The target is small ribosomal subunit protein bS20 from the Patescibacteria group.

Target sequence: MPITKSAKKALRQNKRRRQRNLRQLNAMREIIKKIRKLVDENKKAAEGEPRQGREEALKLLPQAYKVIDKTAKIGVIKRNNAARKKSRLTKLISRGSSETAPKQS

Starting nanobody, numbered sequentially along the chain: EVQLVESGGGLVQPGGSLRLSCVGSGRNYRPAITGWYRQAPGQEPEFLARIVGLDWTEYADSVKGRFTISRDLAKSTVYLQMDYLKPEDTAVYYCNALTYSSPEDAWGQGTQVTVSS

Computed backbone of the complex, before any changes:
């Protein structure tokens, strides 16, 4: 019935790891949300106005990539999931498809 | 207006290496993202590699460990070093940039890479 010293230490380490993982996941979610909000503000801009939301989103994109990659590095998300998230963010900011090359004849 | 010009393609034997260059030009050219894609005849375009910001790199799994993206900011040039080339790497290679100064993506004209005996 009494918890061993080894079991008690493992429980504390798992709690710290869980908290660290949640902080990292939340950081990733927050920067993705901020970029999406900037893009939404850009869509609401009147035609012919400067595209300020796109520029600000592009300035944040390097940090978003960093946070997404770190989230995958610590195992909170899979590497393929991280690649999809980065690609989706880039497509979201791009007016055209940044994943589409010019067509060949 | 931003313009991109690729060079360095050619014919190479299997197992060989090539280094592609992409020179960017235009007023106040400062890309936020630069990258490389390829397209073989009859295929959809394939993402290969990109640099985000100063030094964050991403590679497609199909080329990781064989291809290396790099750049020279002073020359406004992005490179793709391609090692251990295989016949399935045969394609037209395109560079791409998303810049702070242009509302649209910039694309190069493409450079042909052919890997054959």
């Amino acid at each position: 019935m009494p918890i061993t010293k080894s079991a008690k230490k493992a429980l504390r380490q798992n709690k710290r790891r869980r908290q660290r993982n949640l902080r990292q996941l939340n950081a990733m979610r927050e920067i993705i949300k901020k970029i999406r909000k900037l893009v939404d503000e850009n869509k609401k801009a009147a035609e012919g106005e400067p595209r300020q939301g796109r520029e600000e989103a592009l300035k944040l994109l390097p940090q978003a990539y960093k946070v997404i990659d770190k989230t995958a590095k610590i195992g909170v998300i899979k590497r393929n999931n991280a690649a999809r998230k980065k690609s989706r963010l880039t497509k979201l900011i791009s007016r055209g498809s940044s994943e589409t090359a010019p067509k060949q004849s | 207006e931003v313009q991109l010009v690729e060079s360095g393609g050619g014919l190479v034997q299997p197992g060989g290496s090539l280094r592609l260059s992409c020179v960017g030009s235009g007023r106040n050219y400062r890309p936020a993202i630069t990258g490389w894609y390829r397209q073989a005849p009859g295929q959809e375009p394939e993402f290969l590699a990109r640099i985000v910001g100063l030094d964050w790199t991403e590679y497609a799994d199909s080329v990781k460990g064989r291809f290396t993206i790099s750049r020279d900011l002073a020359k406004s040039t992005v490179y793709l070093q391609m090692d251990y080339l295989k016949p399935e790497d045969t394609a037209v290679y395109y560079c791409n940039a998303l810049t702070y100064s242009s509302p649209e993506d910039a694309w190069g004209q493409g450079t042909q890479v052919t890997v054959s005996s």

Every structure and binding outcome here is a computed prediction, and nothing has been measured.

## Variant 1: D105T

D105T, in the binder's CDR3, is predicted to be neutral. The aspartate rests against the target's S98, while the threonine makes a backbone hydrogen bond with neighboring S97. The negative charge seems dispensable in this pose, and the starting design remains the reference.

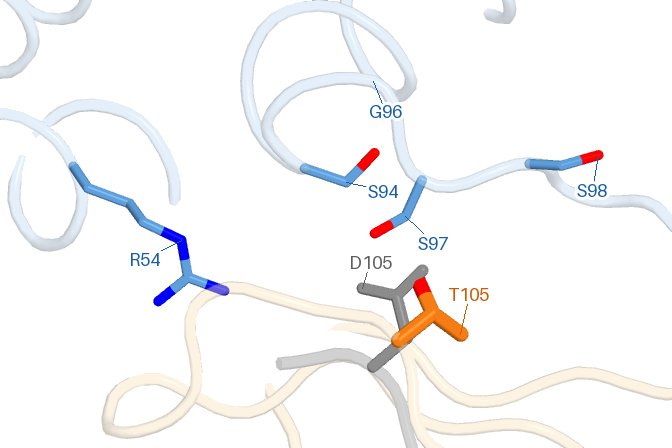
D105T near the target's S97 and S98, with the old side chain in gray, the new one in orange and target residues in blue. Each close-up shows one of several predicted models, with close polar atoms joined by dashes; only those that persist from model to model count as bonds in the text.

## Variant 2: L98S

Changing L98 to serine in CDR3 gives a predicted loss. The leucine sits against the target's L58, and with serine the binder has no reliable modelled placement. A small, polar side chain probably cannot replace that hydrophobic contact.

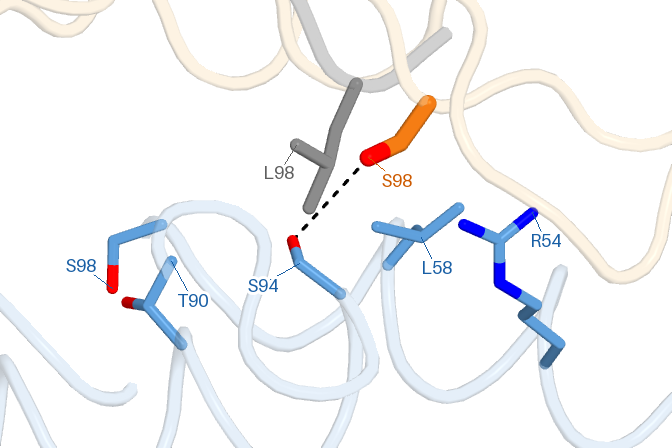
L98S with the target's R54, L58, T90, S94 and S98.

## Variant 3: I33F

The CDR1 change I33F is predicted to bind worse. Isoleucine meets the target's L61, whereas the phenylalanine variant finds no convincing pose. Both side chains are hydrophobic, so the trouble may be shape: a broad, rigid ring needs room that a branched side chain does not.

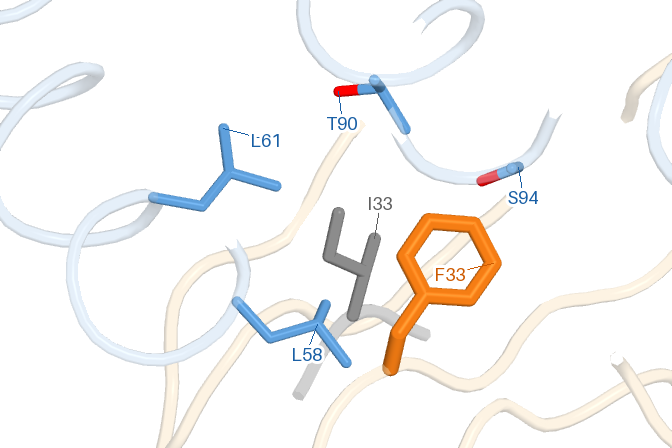
I33F beside the target's L58, L61, T90 and S94.

## Variant 4: R50I and P103A

R50I in CDR2 and P103A in CDR3 are together predicted to be deleterious. In the reference, R50 forms a salt bridge with the target's E99, and P103 lies against the target's R51. The variant gives up both a charge and a rigid ring, and its pose is uncertain. Either change could be responsible.

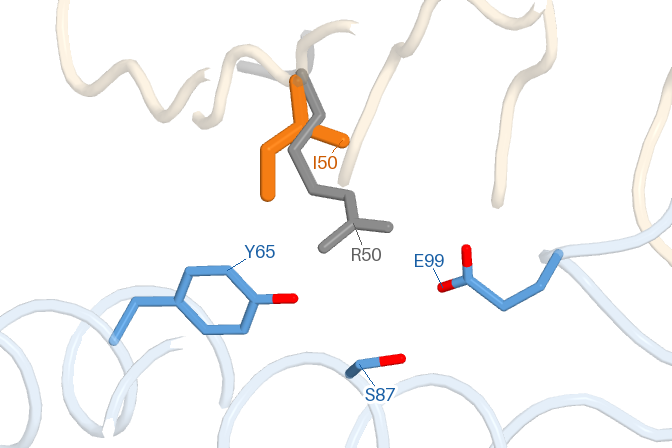
R50I, laid onto the earlier design's pose, with the target's Y65, S87 and E99.

## Variant 5: I33S and R50N

Pairing I33S with R50N also brings a predicted loss. Serine offers little hydrophobic surface to the target's L61, and neutral asparagine cannot form the salt bridge to the target's E99. No dependable pose emerges, and the two effects cannot be separated.

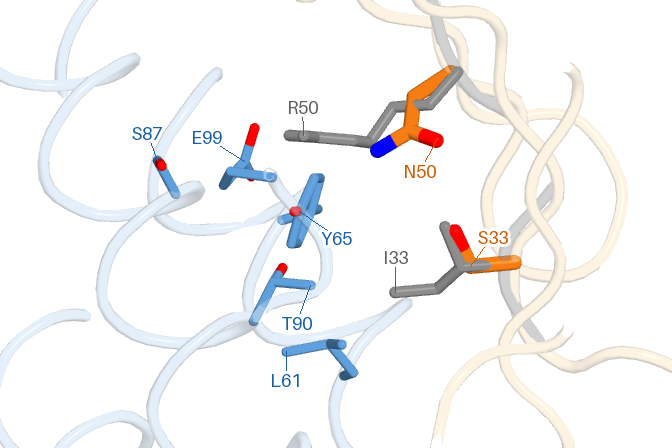
I33S and R50N, laid onto the earlier design's pose, with the target's L61, Y65, S87, T90 and E99.

## Variant 6: R50E

On its own, R50E is predicted to bind worse. The binder's positive partner for the target's E99 becomes negative, and the complex no longer settles into a clear arrangement. Repulsion between the glutamates is a plausible cause in the starting pose.

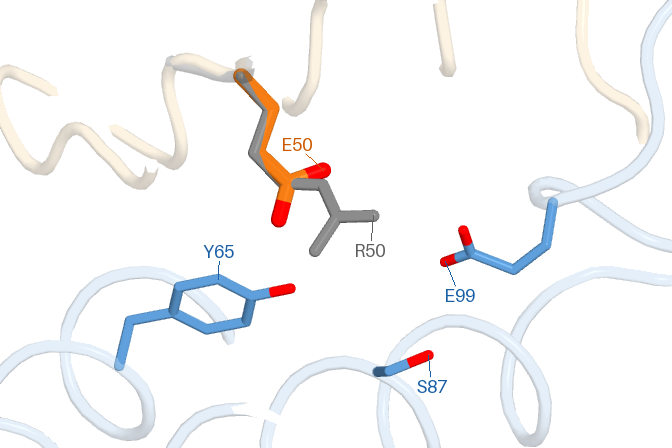
R50E, laid onto the earlier design's pose, near the target's Y65, S87 and E99.

## Variant 7: N96D

N96D, at the base of CDR3, is predicted to be deleterious. The asparagine has no consistent contact with the target, yet aspartate leaves the binder's placement in doubt. The contacts do not explain this, though the added charge might disturb the loop's support.

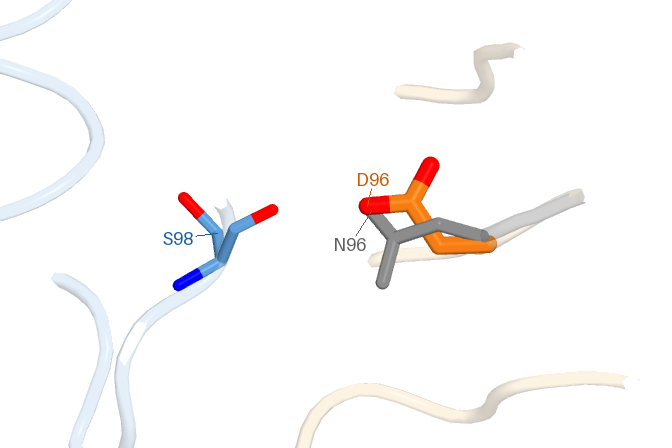
N96D, laid onto the earlier design's pose, with the target's S98.

## Variant 8: R50D

With R50D the result is a predicted loss. Like glutamate, aspartate replaces the attraction to the target's E99 with a like charge and yields no trustworthy pose. Shortening the acid does not help, which suggests that negative charge is a poor fit here.

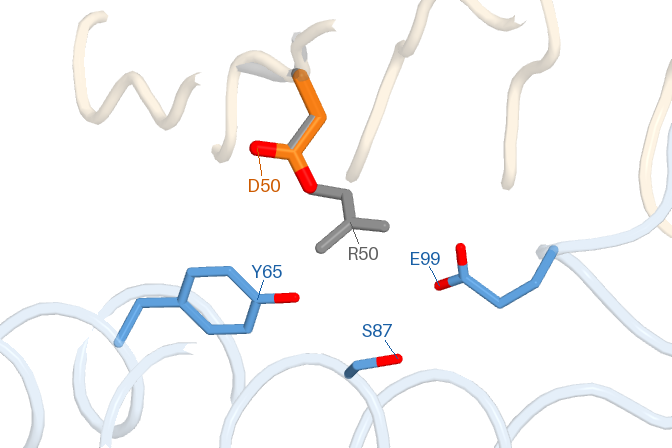
R50D, laid onto the earlier design's pose, near the target's Y65, S87 and E99.

## Variant 9: R50L and Y100V

Combining R50L with the CDR3 change Y100V gives a predicted gain, and this variant becomes the reference. L50 lies against the target's T90 in place of the salt bridge to E99. V100 touches the target's L58 and K59, as tyrosine did, with much less bulk.

Elsewhere, the binder's Y37 picks up the target's S98, and the binder's W56 reaches A83 and S87 on a target helix. The binder appears to sit somewhat differently, and this variant alone cannot show which change is responsible.

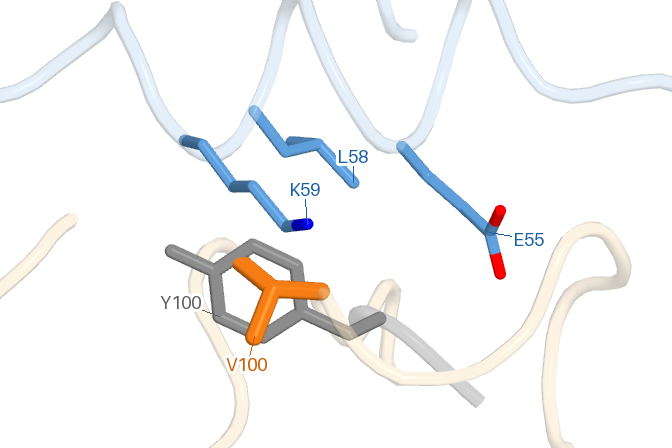
Y100V with the target's E55, L58 and K59.

## Variant 10: V100Y

Restoring tyrosine with V100Y, while keeping L50, is predicted to bind worse. Valine's fit against the target's L58 and K59 gives way to an unresolved pose. This isolates position 100 and shows that valine matters to the prediction, at least alongside L50. Its compact shape may let CDR3 sit more comfortably on the helix, and it stays in the reference.

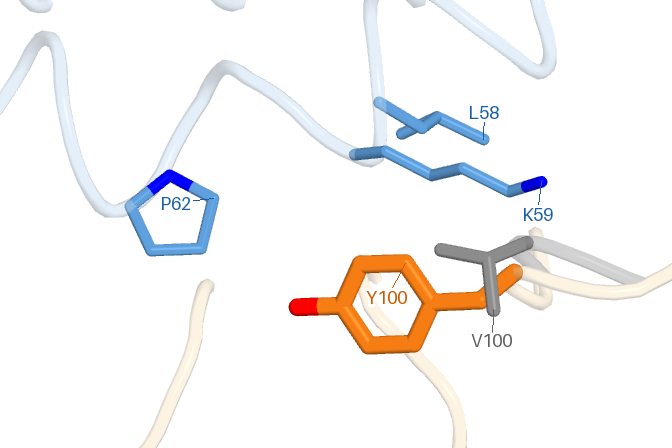
V100Y with the target's L58, K59 and P62.

## Variant 11: E58Q

E58Q, in the binder's CDR2, comes out as a predicted loss. The reference glutamate touches and hydrogen bonds to the target's S87 and forms a salt bridge with its K91. Glutamine has nearly the same shape and can still hydrogen bond, but the variant has no well-defined pose. That points to the negative charge as the useful feature.

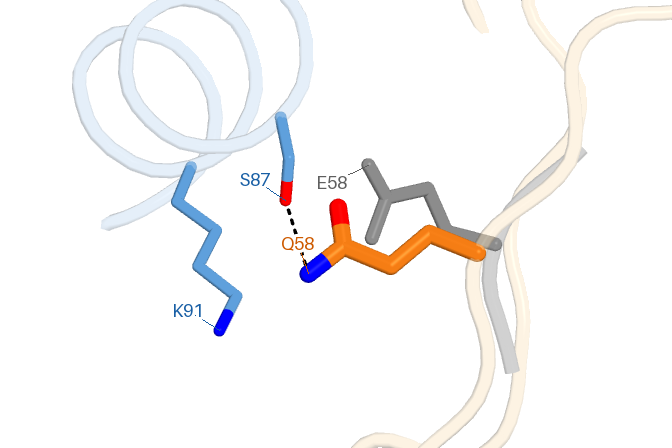
E58Q beside the target's S87 and K91.

## Variant 12: G53L

The CDR2 change G53L is predicted to be beneficial. Glycine has no side chain and no stable contact here, while leucine reaches the target's P62. The added hydrophobic contact seems to outweigh the one that disappears between the binder's W56 and the target's S87. L53 joins the reference.

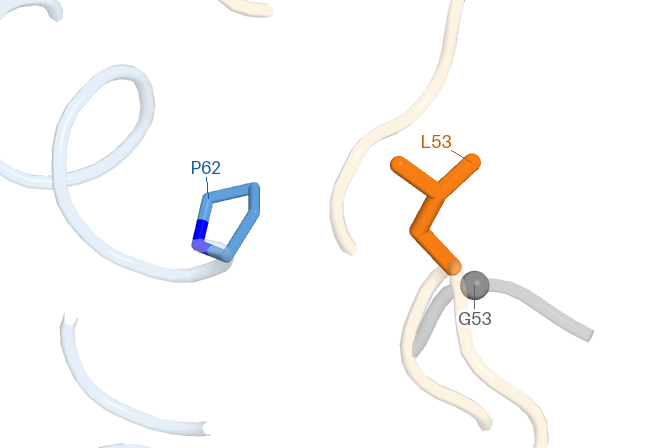
G53L with the target's P62.

## Variant 13: L50R

L50R, which brings back the original arginine, is predicted to bind better and is carried forward. Leucine rests on the target's T90, whereas arginine only grazes T90, K91 and S94, without its earlier salt bridge to E99. Meanwhile, the binder's L53 gains contact with the target's L61.

Arginine's own contacts do not account for the result, so the benefit may come indirectly, through how CDR2 sits. Leucine at position 50 is evidently unnecessary once V100 and L53 are present.

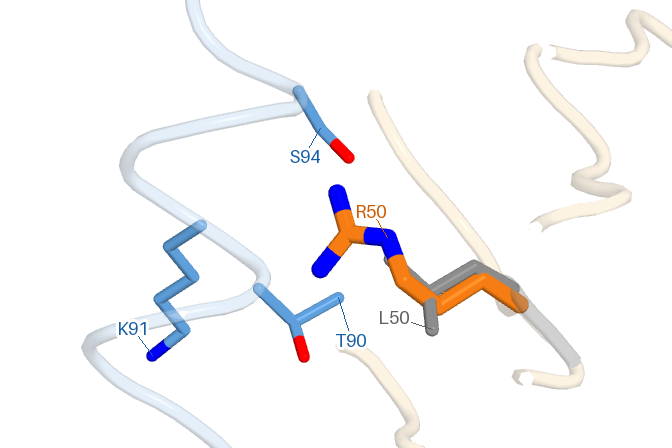
L50R near the target's T90, K91 and S94.

## Variant 14: A32P

In CDR1, A32P produces a predicted gain and enters the reference. Alanine and proline both lie against the target's L58, so no new partner explains the difference. Proline restricts the backbone and may hold the loop in a shape suited to this hydrophobic patch.

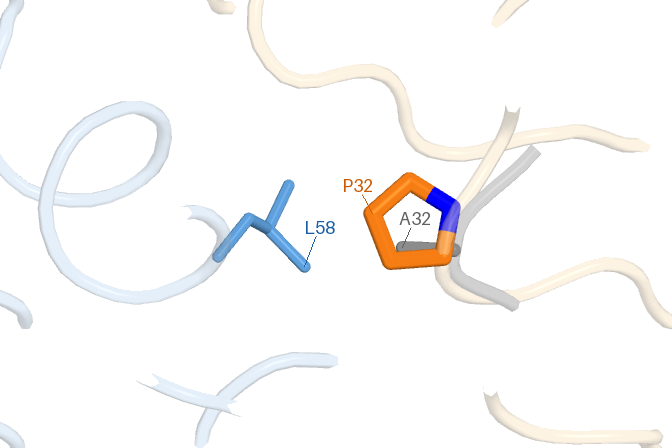
A32P against the target's L58.

## Variant 15: P103L

Replacing the binder's P103 with leucine, P103L, is predicted to be deleterious. Both residues make a backbone hydrogen bond with the target's R54, and leucine also touches the target's P50 and E55. Added contact thus fails to explain the outcome. Proline's rigidity may be worth more to CDR3 than the extra surface, and the reference keeps it.

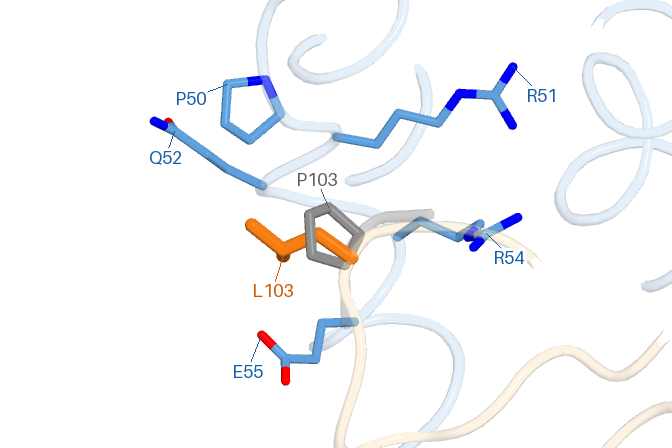
P103L with the target's P50, R51, Q52, R54 and E55.

## Variant 16: D105T

Made in the current reference, D105T gives a large predicted loss. The aspartate now forms a salt bridge with the target's R54, as well as touching and hydrogen bonding to its S97. Threonine keeps only the hydrogen bond. Contacts farther away also vanish: binder Y37 with target S98, binder V52 with target T90, and binder L98 with target L58.

The same change is predicted to be neutral in the starting design, where D105 has no salt bridge. The charge has apparently become an anchor for the wider interface, so a change tolerated in one pose can be costly in another. D105 stays.

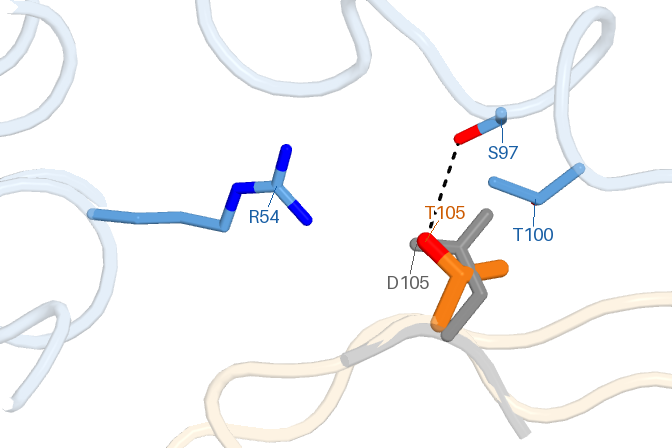
D105T with the target's R54, S97 and T100.

## What this target wants from a binder

The best design overall is variant 14, which differs from the start by A32P, G53L and Y100V. It is predicted to bind far better than the starting design, with moderate confidence in the modelled interface.

Final sequence: EVQLVESGGGLVQPGGSLRLSCVGSGRNYRPPITGWYRQAPGQEPEFLARIVLLDWTEYADSVKGRFTISRDLAKSTVYLQMDYLKPEDTAVYYCNALTVSSPEDAWGQGTQVTVSS

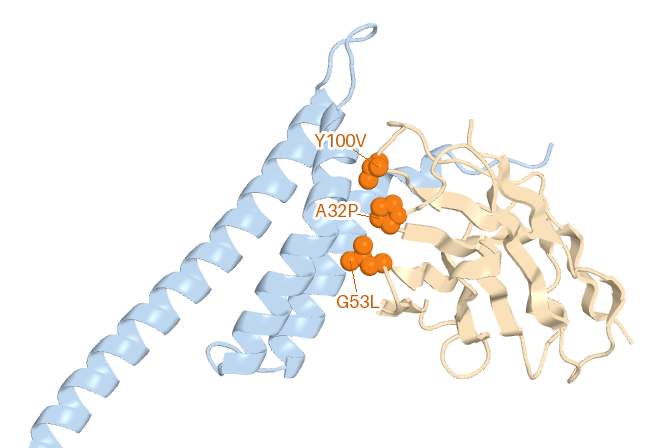
The whole final complex, with the target in pale blue, the binder in pale orange and the side chains that differ from the start as orange spheres.

The predictions favor nonaromatic hydrophobic side chains against the helical face formed by the target's L58, L61 and P62. The binder's P32, I33, L98 and V100 gather around L58, while its L53 covers L61, P62 and Y65. Beside them, the binder's V52 and W56 also meet the target's Y65. The binder's framework holds the target's tail through Q39, P45, Y94 and W107, although no variant tests those positions.

They also favor acidic side chains at binder positions 58 and 105, facing the target's S87 and K91 at one site and its R54 and S97 at the other. Proline is preferred at binder positions 32 and 103, possibly for loop shape. Arginine is preferred over leucine at binder position 50, despite making little direct contact in the final pose.

The binder changes to avoid, by these predictions, are aromatic rings at 33 or 100, serine at 98, acids at 50 or 96, and removal of the charge at 58 or 105. Several of these are tested only in the starting design, and their effects may shift with the pose.